# Shaping a minibinder against a DUF892 family protein

The target is a DUF892 family protein from Bacteroidota: MSLRALKKELNQMDKTEIINLILDMYKKIPDAKNFLDIFTTGDIEKLTDKYKNEIERYIYPHGRDMVLRETEARKIIRTVRKMKITQLNVALELHYVSCCLEIIDDFGYWEENYYVAMEKMFDNAINGINEMGMEEKYLEQIRTLSYKASEFGLELQY

The starting design is a 68-residue minibinder: SEILAVLSPDDREKLKKHVQLARKNGFPYAKENAREWMRKLGVSEDQIDAILDLVFDPDFDIDELDQN

The predicted pose of the binder on its target:
């Protein structure tokens, strides 16, 4: 069963049928329960804000001595990816890119590995957005990041 | 320092961050990035040279950038 085939089946179901499918998954599949509980409690936004702040402190600390620790920020993202919450991963990956571009804007160009890691993080975010089928929701954020990168001669493709 | 007087307090704080990146990260382009940034501010080349020679000296007390 591919994702495309599932989408086709879901589009043929009415709202009540889809609700019952999700409730059945919740009852029978512990990992599905854990995933859906995050969305029903509203904690996803608080969790996102927590990790964004941690990433920012490693890339562009405000009110602290300037030390660039992008490797530590990437370690946070890798750890969070183990939760398999695609919406969270995308939010953190785009925030990482935003922080990296702000550093380039304020302090100039950096080593090649800095750009390579930023581009990979952006690509990972695009893949996650496509997995969720949420391209329209993120389009403006992605356009803003891509435009800012282009001012520095960097092409972030989406 | 009188050499630093051409820079506003906010600009001195940003200069301090360039020096911190050089000292703490070993970033090899910090000095040249600071030069390009000060050119955009309109600082004269002679003043830029004097500023960079001062603040990128390993013996310079970076906390002097917080004064005034």
């Amino acid at each position: 069963m591919s994702l495309r085939a599932l989408k086709k089946e879901l589009n043929q179901m009415d709202k009540t049928e889809i609700i019952n499918l999700i409730l059945d998954m919740y009852k029978k599949i512990p990992d599905a329960k854990n995933f859906l509980d995050i969305f029903t409690t509203g904690d996803i936004e608080k969790l996102t804000d927590k990790y964004k702040n941690e990433i920012e402190r490693y890339i562009y600390p405000h009110g602290r001595d300037m030390v660039l620790r992008e490797t530590e920020a990437r370690k946070i993202i890798r750890t969070v990816r183990k939760m398999k919450i695609t919406q969270l991963n995308v939010a953190l990956e785009l925030h990482y890119v935003s922080c990296c571009l702000e550093i380039i804007d304020d302090f100039g160009y950096w080593e090649e590995n800095y750009y390579v890691a930023m581009e990979k993080m952006f690509d990972n975010a695009i893949n996650g957005i496509n997995e969720m089928g949420m391209e329209e929701k993120y389009l403006e954020q992605i356009r803003t990041l891509s435009y800012k990168a282009s001012e520095f001669g960097l092409e972030l493709q989406y | 320092s009188e050499i630093l007087a051409v820079l506003s307090p906010d600009d001195r704080e940003k200069l301090k961050k360039h020096v911190q990146l050089a000292r703490k990260n070993g970033f090899p382009y910090a000095k040249e990035n600071a030069r390009e940034w000060m050119r955009k501010l309109g600082v004269s080349e002679d003043q830029i040279d004097a500023i960079l020679d001062l603040v990128f000296d390993p013996d310079f007390d970076i906390d002097e950038l917080d004064q005034n």

The site combines two stretches of the target, mostly loop. One carries Arg64, Asp65 and the hydrophobic Met66, Val67 and Leu68. The other runs from Asp106 to Glu111 and includes the aromatic Phe107 and Trp110. The binder meets them mainly with its first helix, the following loop and its second helix. All structures and binding outcomes here are computed, not measured.

## The first helix and the adjoining loop

The first mutant has glutamine in place of Leu21, which nestles among target Met66, Leu68, Phe107 and Trp110. Predicted affinity turns out lower. No reliable complex emerges, but a polar amide probably suits this hydrophobic patch poorly.

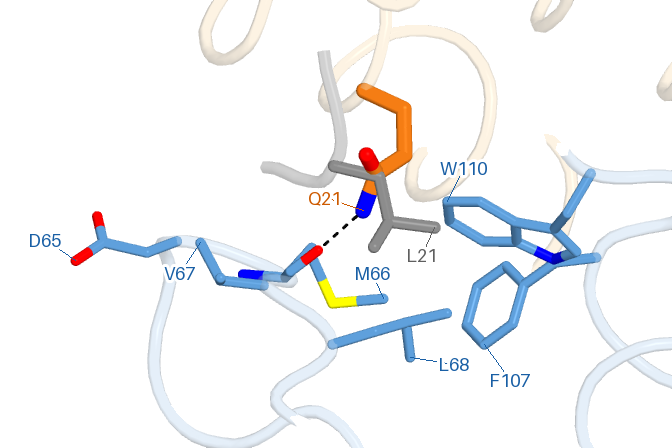
Glutamine (orange) in place of Leu21 (gray), with target residues including Met66, Leu68, Phe107 and Trp110 in blue. Each close-up shows one of several predicted models, with close polar atoms joined by dashes; the text goes by what most predictions agree on, which may be fewer bonds.

The next has isoleucine in place of both Leu21 and Asn25, and proline in place of Phe27. Asn25 hydrogen-bonds to the backbone of target Leu68, while Phe27, in the loop, rests on target Trp110. The model says these substitutions likely diminish binding. It cannot place the binder with confidence; β-branched isoleucines may fit the helix badly, or proline may distort the loop.

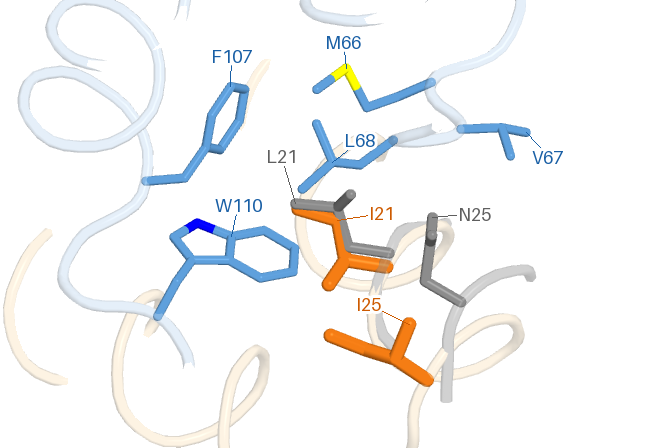
Isoleucine in place of Leu21 and Asn25, overlaid on the earlier pose near target Met66, Leu68 and Trp110.

Again from the starting design comes leucine in place of Glu13, phenylalanine in place of His18 and leucine in place of Phe27. Glu13 has no lasting contact, His18 touches target Phe107, and Phe27 touches target Trp110. The interface is predicted to become much stronger. Leu13 grazes target Arg64, while Phe18 and Leu27 keep their predecessors' partners. Binder Pro28 and Tyr29 gain target Glu111 and Trp110 respectively, although binder Lys14 loses its salt bridge to target Asp106. Better aromatic packing at position 18 is plausible, but no single substitution can be credited. All three are carried forward.

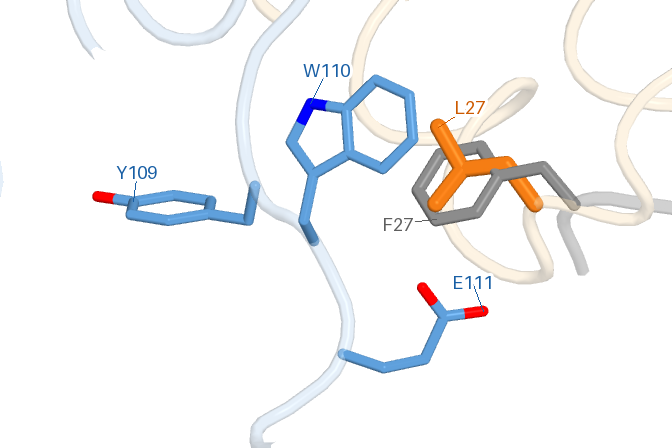
Leucine in place of Phe27, beside target Tyr109, Trp110 and Glu111.

Now consider asparagine in place of Gln20, which lies against target Met66 and hydrogen-bonds to its backbone. Computed affinity falls far below that of the best design so far. Asn20 only brushes target Arg64, Asp65 and Met66, and the salt bridge to Asp65 passes from binder Lys24 to Lys16. The same amide on a shorter side chain apparently cannot reach its partner.

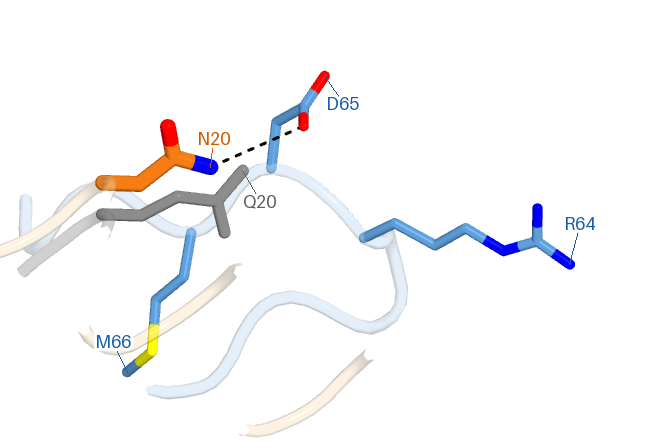
Asparagine in place of Gln20, with target Arg64, Asp65 and Met66.

Further along the helix comes proline in place of Asn25, the neighbor of target Leu68. According to the model, this likely diminishes binding greatly. Pro25 has no lasting contact, the binder shifts, and its Lys24 loses the salt bridge. Proline lacks both the side-chain amide and a backbone NH, so it may disturb the helix end as well as the contact.

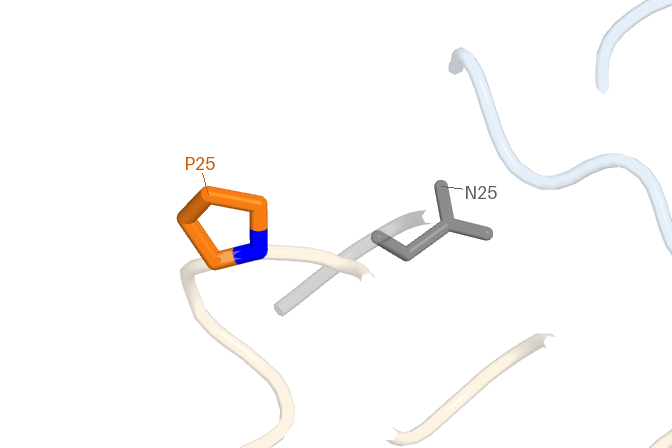
Proline in place of Asn25, with the old binder overlaid on the new pose.

In the loop, take asparagine in place of Leu27, which leans on target Trp110. The modelled interface becomes much stronger. Asn27 still touches Trp110 and adds a hydrogen bond to the backbone of target Tyr109. Binder Gln20 gains a hydrogen bond to target Asp65 and binder Asn25 reaches Trp110, though binder Leu21 leaves target Leu68. A small amide seems able to satisfy the exposed backbone while staying against the ring. This substitution is carried forward.

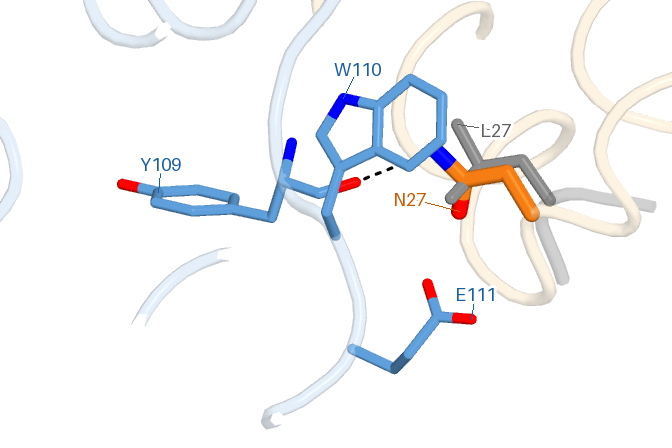
Asparagine in place of Leu27, with target Tyr109, Trp110 and Glu111.

## The binding face and its surroundings

Near the binder's N-terminus, a mutant has leucine in place of Ile3, which makes no regular contact with the target. Predicted affinity turns out essentially unchanged. Leu3 makes none either, presumably why the swap matters little, and Ile3 stays.

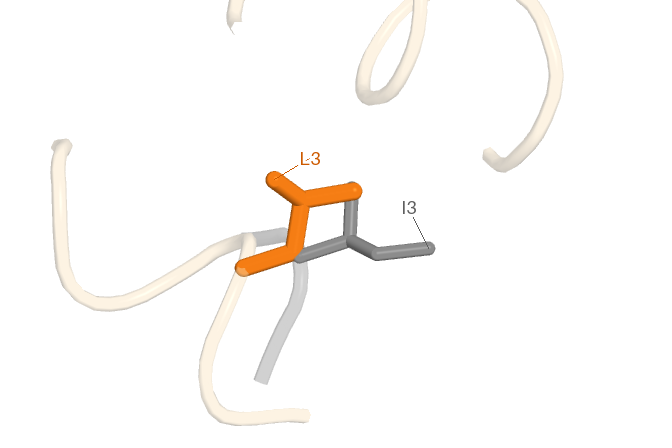
Leucine in place of Ile3, with no target residue near enough to draw.

The next combines isoleucine in place of Phe18 with tyrosine in place of both Asn27 and Asn33. Phe18 and Asn27 touch target Phe107 and Trp110 respectively; Asn33, in the second helix, hydrogen-bonds to the backbone of target Phe107 and Tyr109. The model suggests greatly diminished binding. Ile18 still touches Phe107, but Tyr27 and Tyr33 now bond to the target backbone at Phe107 and Asp106. Both bonds to Tyr109 disappear, perhaps because the tyrosines are too long to reproduce the asparagines' geometry.

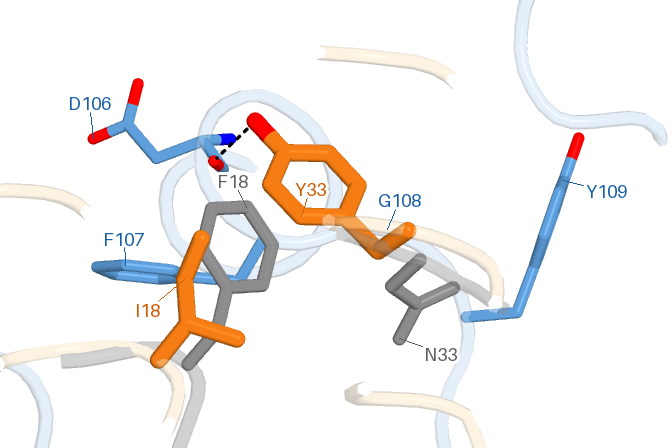
Tyrosine in place of Asn33 and isoleucine in place of Phe18, with target Asp106 through Tyr109.

On the first helix, consider phenylalanine in place of Lys17 and tyrosine in place of both Lys24 and Asn25. Lys17 lies across target Met66 and Phe107, Lys24 pairs with target Asp65, and Asn25 touches target Leu68 and Trp110. The interface is expected to become much weaker. Phe17 spreads over more of the target, and Tyr25 bonds to the backbone of Met66 and Leu68 but leaves Trp110. Tyr24 finds no stable partner. The added contacts apparently fail to repay those lost.

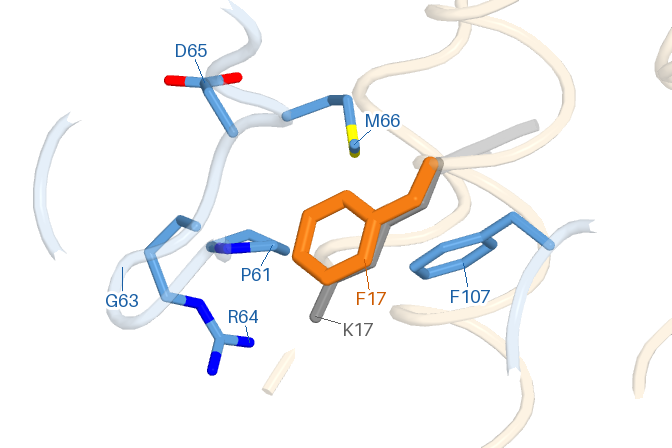
Phenylalanine in place of Lys17, near target Pro61, Arg64, Asp65, Met66 and Phe107.

A related mutant has leucine in place of Ile3, away from the site, arginine in place of the salt-bridging Lys24, and again tyrosine in place of Asn25. Computed affinity turns out far lower. Arg24 keeps the bridge to target Asp65, and Tyr25 keeps the bond to target Leu68. However, position 25 loses target Trp110, and binder Asn27 loses its bond to target Tyr109. The bulky Tyr25, shared with the previous mutant, is a reasonable suspect, though it is not tested alone.

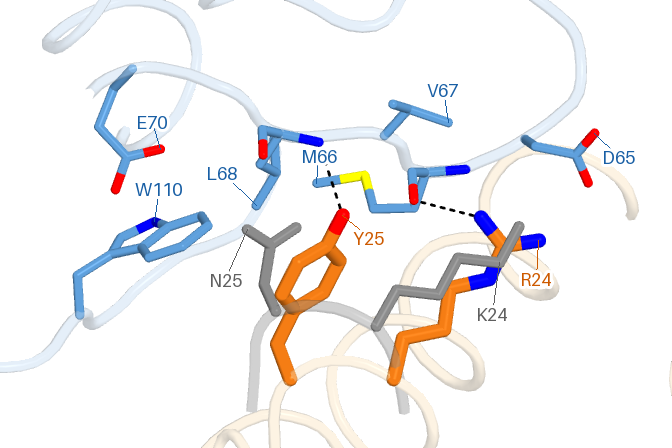
Tyrosine in place of Asn25 and arginine in place of Lys24, near target Asp65, Met66, Leu68 and Trp110.

## The second helix and the residues around the loop

In the second helix comes leucine in place of Met38, which has no persistent target contact. The model says this likely has little effect on binding. Leu38 also stays clear of the target, and binder Lys16 approaches the like-charged target Arg64 at no evident cost. Met38 is retained.

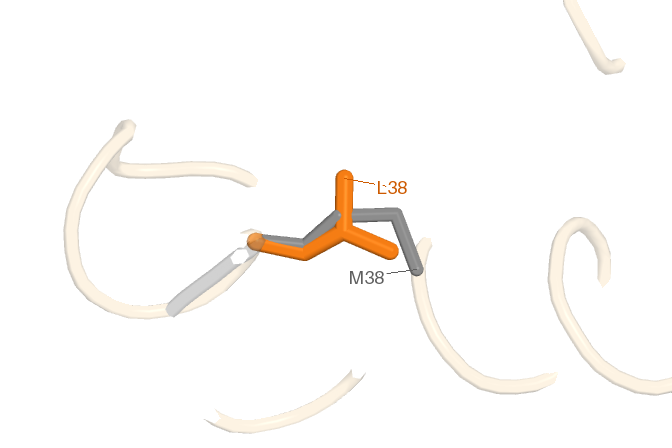
Leucine in place of Met38, with no target residue near enough to draw.

Next are tyrosine in place of Leu21, leucine in place of Asn25 and glutamate in place of Asn27. All three original residues touch target Trp110, and both asparagines bond to target backbone. The predicted interface becomes much weaker. With no dependable complex to inspect, crowding at position 21 and the loss of both amides remain only possible causes.

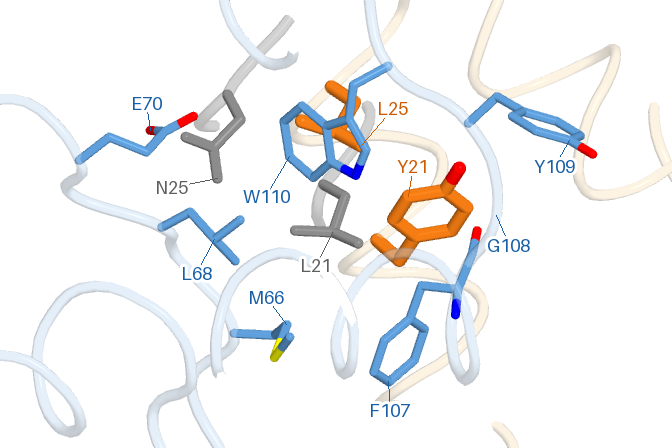
Tyrosine in place of Leu21 and leucine in place of Asn25, overlaid on the earlier pose near target Met66, Leu68, Phe107 and Trp110.

Now take aspartate in place of Asn33, which sits against target Phe107 and Gly108 and bonds to the backbone there. Modelled affinity turns out far lower, and the binder's placement is uncertain. Aspartate has nearly the same shape, but its charged side chain cannot donate a hydrogen bond. The target's backbone carbonyls probably need a donor here.

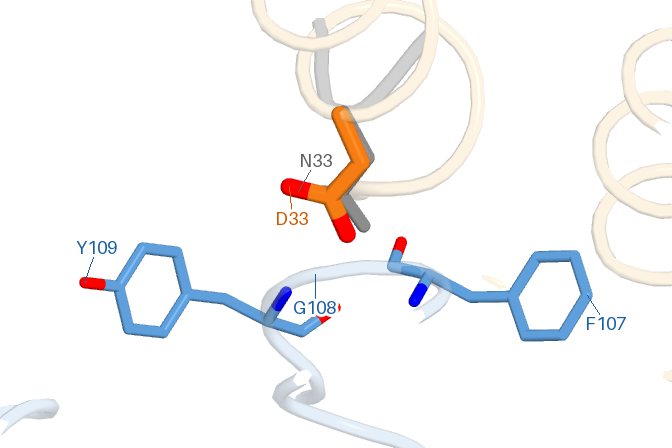
Aspartate in place of Asn33, overlaid on the earlier pose beside target Phe107, Gly108 and Tyr109.

Another mutant has leucine in place of Asn25, aspartate in place of Asn27 and alanine in place of Asp66. The asparagines bond to target Leu68 and Tyr109, while Asp66, on the binder's fourth helix, forms a salt bridge with target Arg64. By the model's account, binding likely diminishes sharply. No trustworthy arrangement is found, possibly because these polar links are all disrupted together.

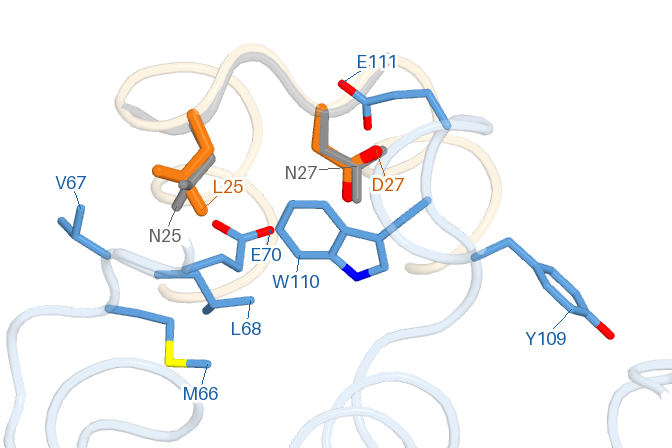
Leucine in place of Asn25 and aspartate in place of Asn27, overlaid on the earlier pose near target Leu68, Tyr109 and Trp110.

Consider alanine in place of Phe18, asparagine in place of Tyr29 and glutamine in place of Asp66. Phe18 meets target Phe107, Tyr29 lies along target Tyr109 to Glu111, and Asp66 pairs with target Arg64. The interface is computed to become much weaker. The new contacts cannot be read reliably, but removing two rings and a charge plausibly costs both packing and attraction.

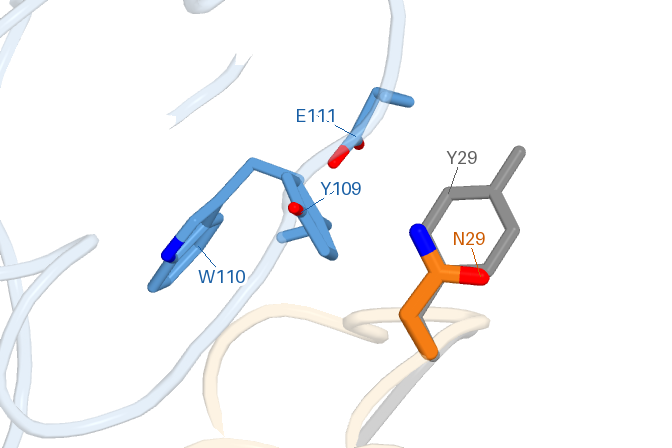
Asparagine in place of Tyr29, overlaid on the earlier pose beside target Tyr109, Trp110 and Glu111.

A further mutant has histidine in place of Lys24 and tyrosine in place of both Pro28 and Asn33. The original residues engage target Asp65, Glu111 and the backbone around Gly108, respectively. Predicted affinity turns out far lower. The model settles on no convincing complex, so contacts cannot explain the result, though losing Asn33 may again contribute.

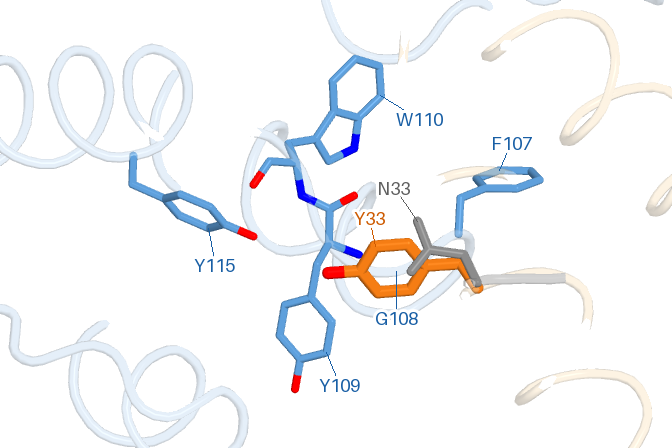
Tyrosine in place of Asn33, overlaid on the earlier pose near target Phe107 through Trp110 and Tyr115.

## The interface as a whole

The best design overall carries Leu13, Phe18 and Asn27, and is predicted to bind far better than the start, with a confidently modelled interface: SEILAVLSPDDRLKLKKFVQLARKNGNPYAKENAREWMRKLGVSEDQIDAILDLVFDPDFDIDELDQN

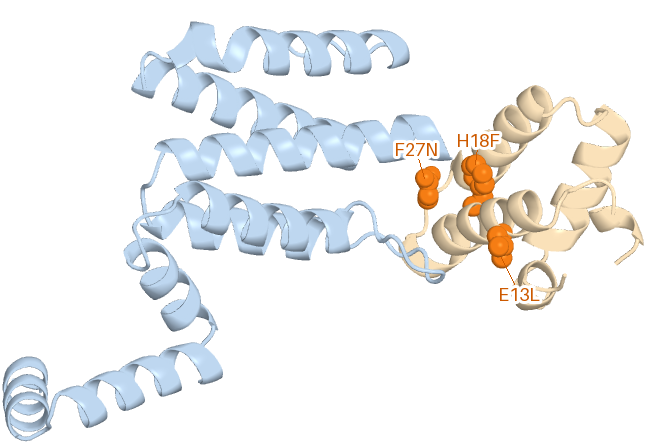
The final complex, with the target pale blue, the binder pale orange and the side chains that differ from the start as orange spheres.

The predictions favor a hydrophobic center, with binder Leu21 among target Met66, Phe107 and Trp110, flanked by the rings of binder Phe18 and Tyr29. Around it they favor neutral amides of matching length that hydrogen-bond to the target's backbone: binder Gln20 to Met66, Asn25 to Leu68, Asn27 to Tyr109, and Asn33 to Phe107 and Tyr109. Binder Lys24 and Asp66 complement the charges of target Asp65 and Arg64, although neither is tested alone.

On the binder, the predictions disfavor a polar residue at 21, a shorter amide at 20, proline at 25 and a carboxylate at 33. Combinations that replace the interface asparagines with bulky or acidic residues also fare poorly, while conservative swaps away from the site offer no predicted gain.